Scientist: A tyrosine sits on one of the target's strands, near a leucine and a valine, with charged residues around them. The target is a DUF2442 domain-containing protein from Eubacterium, possibly just one domain of it, and the binder is a nanobody, numbered sequentially.

Target: MAKIRDVEAKYGYRLLIELDSGNVIYLNLADKVETVRFYDLKDVKLFDEVETDGYSIYWDYKRIVISLSEIFEITSIRHKEEMENKQNAI

Starting nanobody: QVQLQESGGGLVQAGGSLRLSCAASGSVSSRDFMGWYRQAPGKQREFVAISYLGDTEYAGSVKGRFTISRDNAKNTVYLQMNSLEPEDTAVYYCNVLNIRFDYWGQGTQVTVSA

Predicted structure:
Amino acid sequence: MAKIRDVEAKYGYRLLIELDSGNVIYLNLADKVETVRFYDLKDVKLFDEVETDGYSIYWDYKRIVISLSEIFEITSIRHKEEMENKQNAI
Amino acid sequence: QVQLQESGGGLVQAGGSLRLSCAASGSVSSRDFMGWYRQAPGKQREFVAISYLGDTEYAGSVKGRFTISRDNAKNTVYLQMNSLEPEDTAVYYCNVLNIRFDYWGQGTQVTVSA
């Protein structure tokens, strides 16, 4: 079961999400911050304060939350590192 | 530390092509993200393209015209820009990132004349 070890905000509404496996997920929220659910994240000061509880990432005392399963759905690119780790996990 | 050196910018007519290069020195892993951003006068810096372990992502405005590629032996990322339009005029910045760091180049000017 995948668990989030760290999350870091990067320029341009991008996030790097490191899993306990060592996999890194690149999450692009630039289009999402134009939607009603994520609009407040256009404020870079808020966006930069992203946190994680190991199973989700969140902002503003968990008012804005993205679960790990949703993170996988949002990413349109299958991360080759994640696939390689699954193939090597025996 | 990582140092980034962009090259290949210049003046080109609309419809033309340019190839940008960004050589990284220092401790850059094949597992780091390498990419390109651009900043036009009076606008904010915007995403162009990113490469990670053979995967790529492009801004919608450049998809189909620009191609990012990477030579891990040279720690170099490239941006092939085809069918250039005046709206592509900007300073193009190379970026290398992972969870722990986010390095930027000094930028290279691309100017597309009508």

How do they meet?

Colleague: The structures and outcomes here all come from evaluating computer-built interfaces, not from measurement. That tyrosine is the target's Tyr26. The nanobody's Phe33 rests on it and on neighbouring Leu16 and Val24, while CDR3 lies along the target's Asp6 to Lys10.

Scientist: How's binding affected by N98Y, in CDR3?

Colleague: It isn't, really, in the prediction. Position 98 hydrogen-bonds to the target's Lys10 through its backbone, which tyrosine does as well as asparagine. Salt bridges appear elsewhere and a contact with the target's Leu16 goes, for no net gain. The starting design remains the parent.

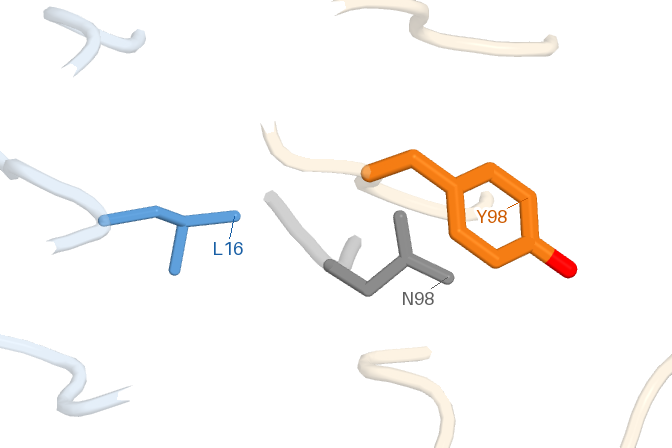
N98Y near the target's Leu16, with the old side chain gray, the new one orange and target residues blue. The close-ups each come from a single predicted structure, whose polar contacts are dashed; the description keeps to bonds found in a majority of the models.

Scientist: Is the interaction likely to be reinforced by I50F, in CDR2?

Colleague: No, likely left as is. Isoleucine and phenylalanine both lean on the target's Tyr26, so the ring seems to add little. We keep isoleucine.

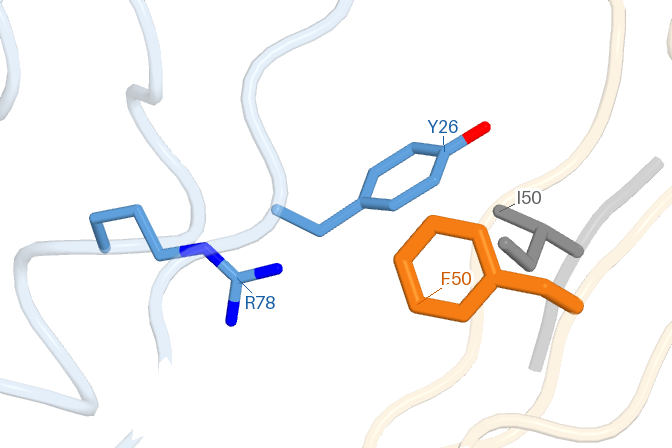
I50F with the target's Tyr26 and Arg78.

Scientist: Up, down, or flat: predicted binding after L97E+N98R, in CDR3?

Colleague: Up, and this variant becomes the parent. Leu97 touched the target's Lys10 and Leu16. Glu97 gives up Leu16 but forms a salt bridge with the target's Arg14, and Arg98 keeps the backbone bond to Lys10. The nanobody's Arg100 and Phe101 also gain bonds along that strand. An acid between two basic residues makes sense, though neither replacement can be credited alone.

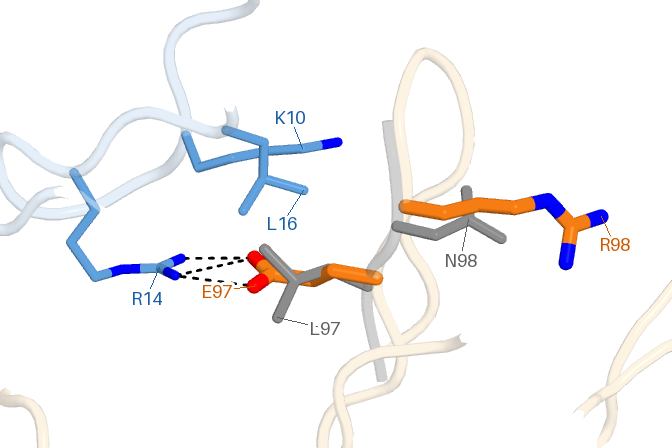
L97E+N98R with the target's Lys10, Arg14 and Leu16.

Scientist: What does F101D, further along CDR3, do to binding?

Colleague: It's predicted to weaken it, so we keep Phe101. Its backbone bond to the target's Lys10 disappears, and aspartate only grazes the target's Glu8. An acid may be unwelcome beside another acid.

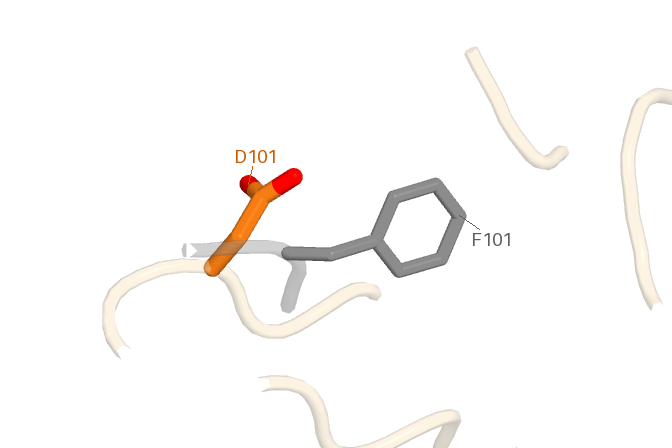
F101D, with the old binder overlaid on the new pose and no target residue close enough to draw.

Scientist: Is I99E likely to strengthen the interaction?

Colleague: No, likely undermined badly, and we drop it. The nanobody's Ile99 lay against the target's Leu16, and with glutamate the complex has no reliable placement. Presumably a charge suits neither that hydrophobic spot nor the target's acids around it.

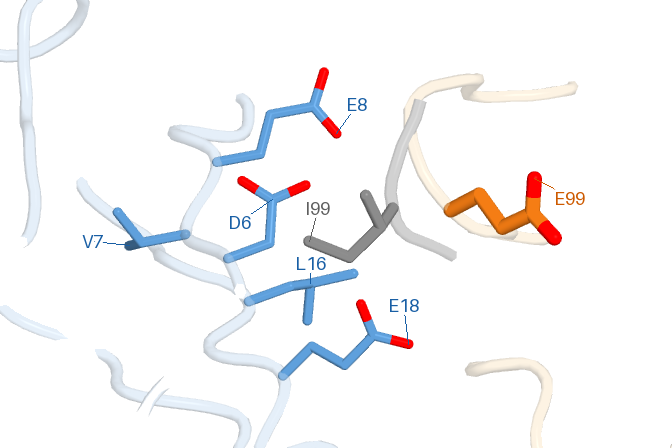
I99E overlaid on the earlier pose, with the target's Asp6, Val7, Glu8, Leu16 and Glu18.

Scientist: Up, down, or flat for E57D, in CDR2?

Colleague: Up, by the prediction, giving a new parent. Glu57 simply rested on the target's Tyr26. Asp57 keeps that contact, hydrogen-bonds to Tyr26 and Asn28, and forms a salt bridge with the target's Arg78. The shorter side chain apparently places the same charge better, even though the nanobody's Arg45 lets go of the target's Tyr11.

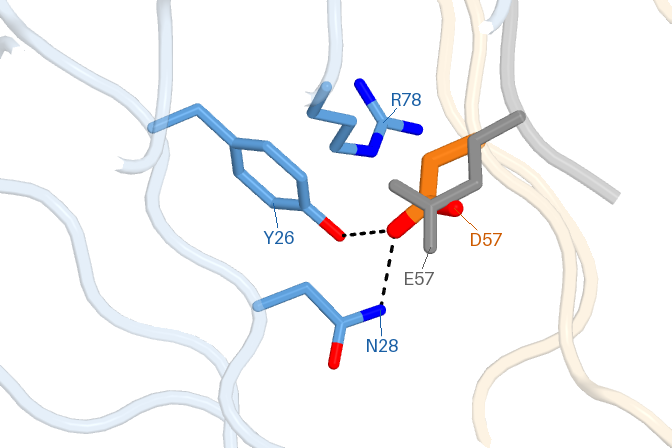
E57D with the target's Tyr26, Asn28 and Arg78.

Scientist: How's binding affected by T56R+I99P?

Colleague: Very negatively, as modelled, so neither stays. In CDR2, Thr56 made a backbone hydrogen bond to the target's Arg78, whereas Arg56 sits near the like charge of the target's Lys86. In CDR3, Ile99 nestled against the target's Asp6, Leu16 and Glu18, but proline only skims the surface. Either repulsion or lost packing could be responsible.

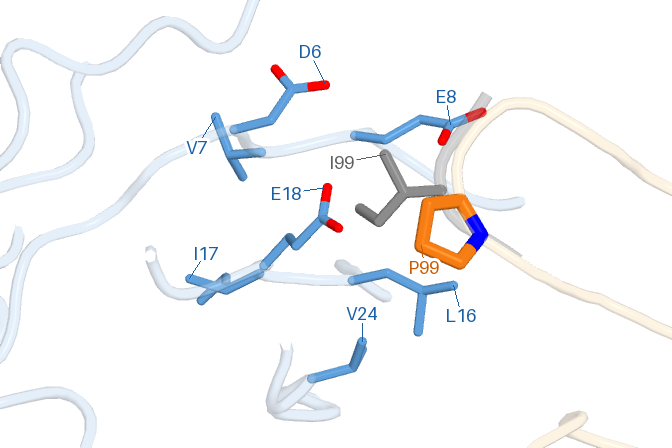
I99P with target residues including Asp6, Glu8, Leu16, Glu18 and Val24.

Scientist: Is the interaction likely to be reinforced by Y52G+E97M?

Colleague: No, likely undermined, and the parent stands. Tyr52, in CDR2, lay on the target's Tyr26 and hydrogen-bonded to Arg78, while glycine makes no lasting contact. Met97 reaches the target's Leu16 and Tyr26 but forfeits the Arg14 salt bridge. Both losses could matter.

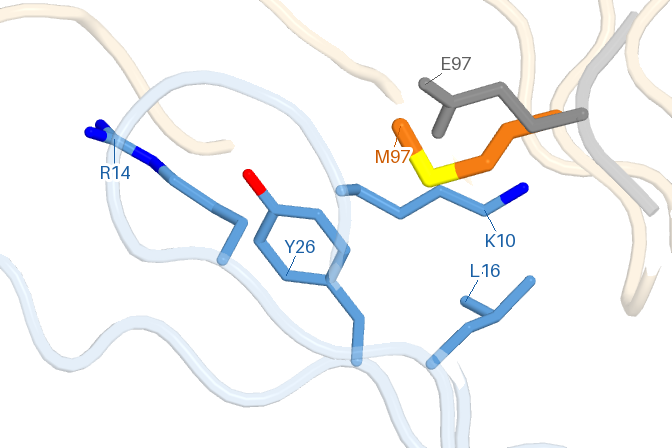
E97M with the target's Lys10, Arg14, Leu16 and Tyr26.

Scientist: Which way does predicted binding go after F33M+R98V?

Colleague: Far down, so we discard the pair. Phe33, in CDR1, covered the target's Leu16, Val24 and Tyr26, and Arg98 supplied the backbone bond to Lys10. The variant has no dependable pose, so the contacts can't tell us which replacement is at fault.

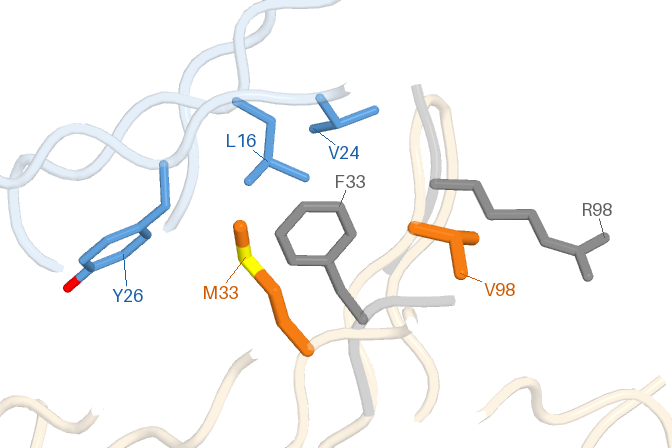
F33M+R98V with the target's Leu16, Val24 and Tyr26.

Scientist: How's binding affected by D102S, in CDR3?

Colleague: Negatively, in the prediction. Asp102 formed a salt bridge with the target's Lys10, which the short, neutral serine hardly reaches. That charge pairing appears to count, and aspartate stays.

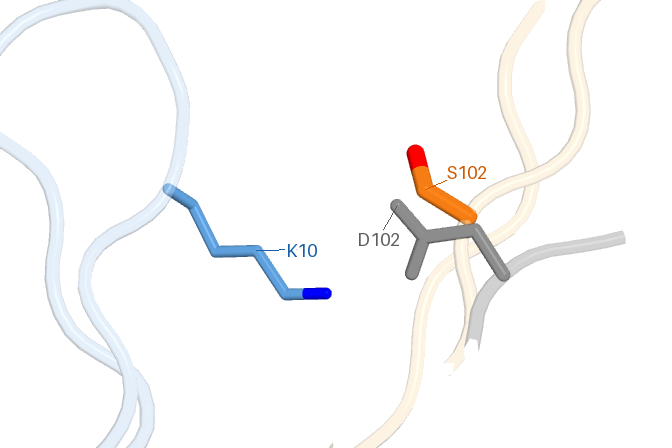
D102S with the target's Lys10.

Scientist: Is F33I likely to reinforce the interaction?

Colleague: No, likely left as is, and we keep Phe33. Isoleucine holds on to the target's Leu16 but loses Val24 and Tyr26, while the nanobody's Tyr52 gains a hydrogen bond to the backbone of Val24. A ring evidently isn't essential here.

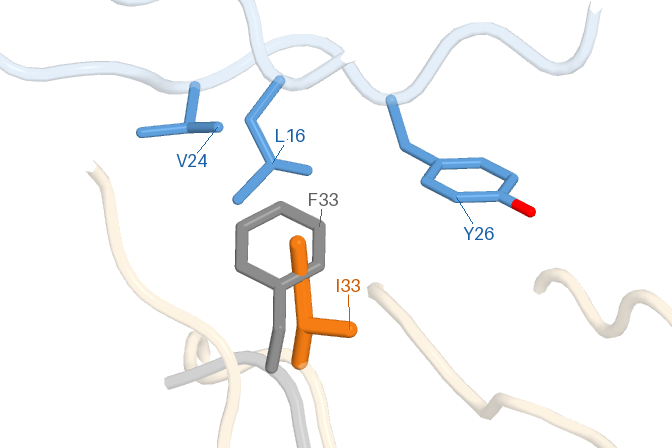
F33I with the target's Leu16, Val24 and Tyr26.

Scientist: Up, down, or flat: binding after L53M, in CDR2?

Colleague: Flat, as computed. Neither side chain stays in touch with the target in this pose, which probably explains it. The parent is unchanged.

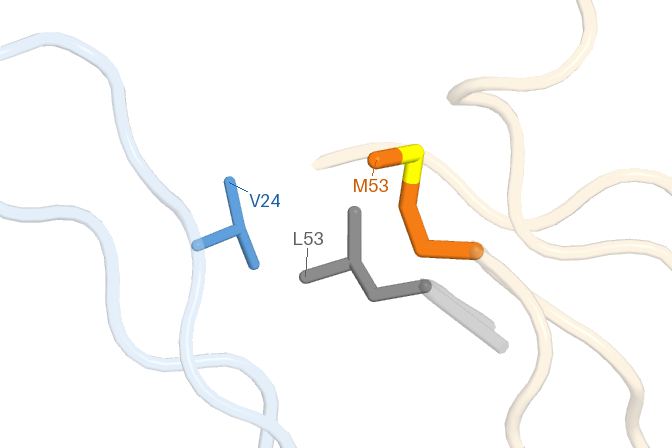
L53M near the target's Val24.

Scientist: What's the effect of D57F on binding?

Colleague: A large predicted loss, so we reject it. Phenylalanine can't make aspartate's hydrogen bonds to the target's Tyr26 and Asn28, or its salt bridge with Arg78. It settles against the target's Arg14 and Asn28, the nanobody shifts, and framework contacts break.

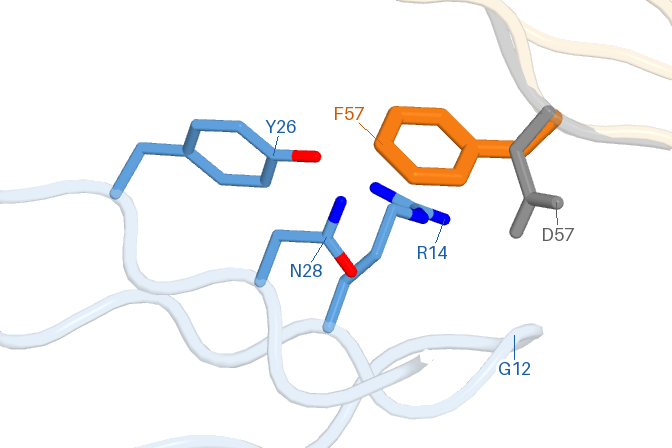
D57F, with the old binder overlaid on the new pose, beside the target's Arg14, Tyr26 and Asn28.

Scientist: Is the interaction likely to be reinforced by D57Q?

Colleague: No, likely undermined, and Asp57 stays. Glutamine is polar, yet it loses those same bonds and merely leans on the target's Arg14. Since glutamate also trails aspartate, I infer that short reach matters here, probably along with charge.

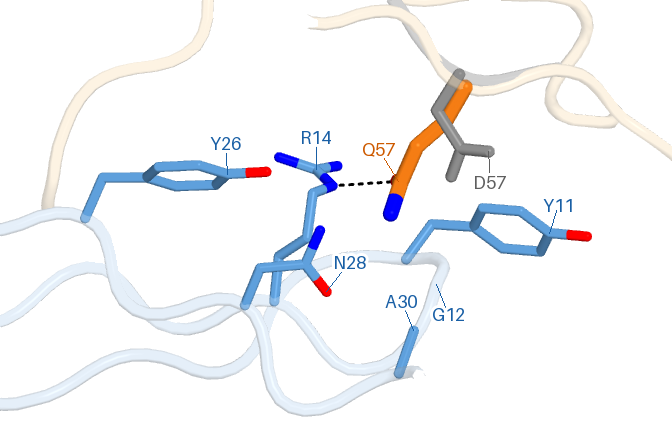
D57Q, with the old binder overlaid on the new pose, among target residues including Arg14, Tyr26 and Asn28.

Scientist: Up, down, or flat: predicted binding after Y52L?

Colleague: Up, and this is now the parent. Leucine keeps tyrosine's contact with the target's Tyr26 but loses the hydrogen bond to Arg78, and the nanobody's Phe33 comes off Tyr26. The contacts don't explain the gain, though a compact hydrophobic side chain may simply fit better.

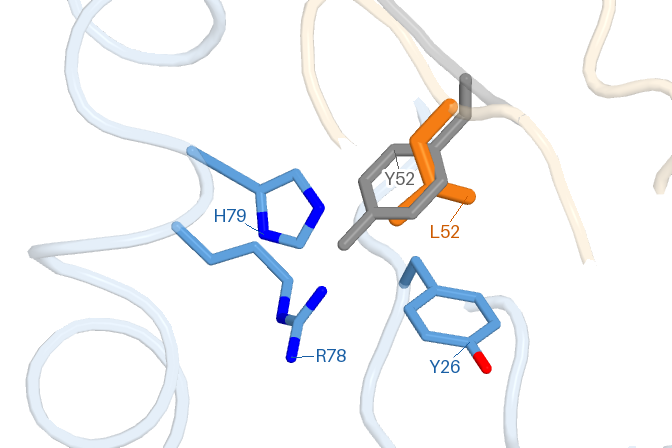
Y52L, with the old binder overlaid on the new pose, beside the target's Tyr26, Arg78 and His79.

Scientist: How's binding affected by T56K+E97Q?

Colleague: It's predicted to fall sharply, so we take neither. Lys56 loses threonine's backbone bond to the target's Arg78. Gln97 still touches the target's Lys10 but can't form a salt bridge with Arg14, which pairs with the nanobody's Asp57 instead. Both replacements make the nanobody more positive near basic target residues, a plausible shared cause.

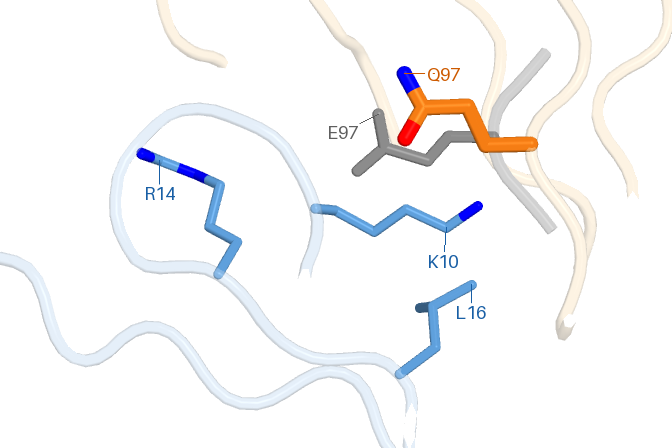
E97Q with the target's Lys10, Arg14 and Leu16.

Scientist: Is D55Y+E97V likely to strengthen the interaction?

Colleague: No, likely weakened greatly, and the parent stands. Asp55, in CDR2, paired with the target's Arg78, and Glu97 with Arg14. Tyr55 instead lies on the target's Tyr26 and His79, Val97 touches Lys10 and Leu16, and the pose moves. The new packing seems a poor trade for those salt bridges, though I can't apportion the loss.

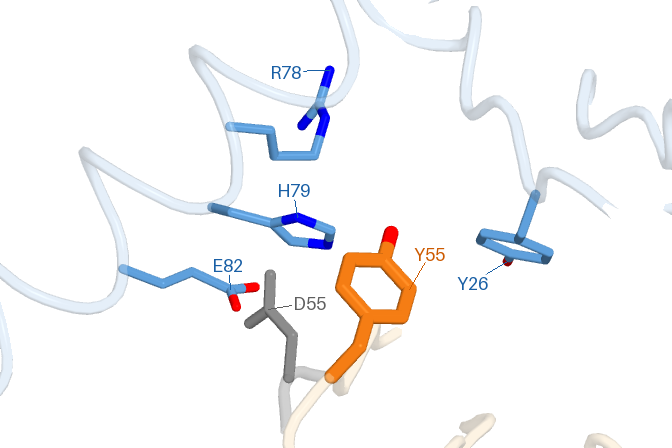
D55Y with the target's Tyr26, Arg78, His79 and Glu82.

Scientist: Up, down, or flat: binding after S29W+R100V?

Colleague: Far down in the prediction, so neither is kept. Position 29, in CDR1, has no lasting target contact either way. The nanobody's Arg100 formed a salt bridge with the target's Asp6 and hydrogen bonds with Val7 and Glu8. Valine loses them all, and the pose shifts. That's the likelier cause, although tryptophan isn't tested alone.

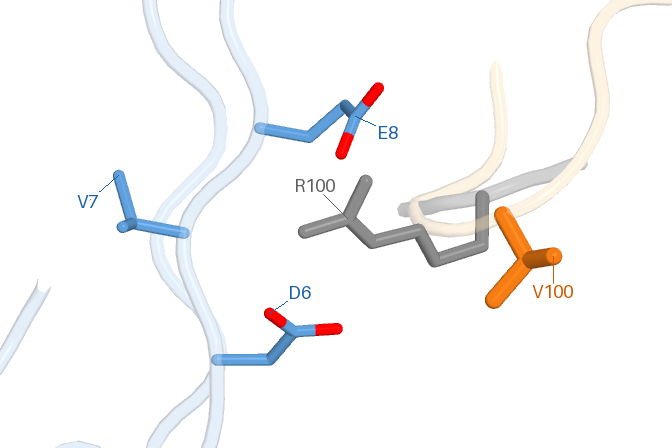
R100V with the target's Asp6, Val7 and Glu8.

Scientist: Which design comes out best?

Colleague: The one carrying Y52L+E57D+L97E+N98R. It's predicted to bind far better than the start, with moderate confidence in the interface.

Final nanobody: QVQLQESGGGLVQAGGSLRLSCAASGSVSSRDFMGWYRQAPGKQREFVAISLLGDTDYAGSVKGRFTISRDNAKNTVYLQMNSLEPEDTAVYYCNVERIRFDYWGQGTQVTVSA

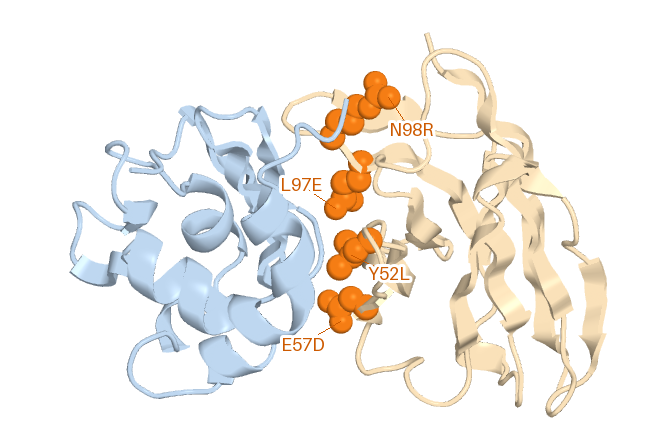
The final complex, with the target pale blue, the binder pale orange and the changed side chains as orange spheres.

Scientist: So what does this target want from a binder?

Colleague: The predictions favor hydrophobic side chains in the middle: the nanobody's Ile99 and Phe33 on the target's Leu16, and Ile50 and Leu52 on Tyr26. Positions 33 and 50 tolerate either isoleucine or phenylalanine, and the framework's Tyr37 and Phe47 meet the target's Tyr11 and Arg14.

Around that, they favor complementary polar groups. Aspartate at 57 hydrogen-bonds to the target's Tyr26 and Asn28, and Asp102 pairs with Lys10. Glu97 facing the target's Arg14, Asp55 facing Arg78 and Arg100 facing Asp6 also look valuable, though that evidence comes from paired replacements. Positions 56 and 98 bond through their backbones.

They argue against an acid at 99 or 101, a longer or neutral side chain at 57, and serine at 102. Less certainly, they also disfavor proline at 99, a positive charge at 56, and giving up the charge at 55, 97 or 100.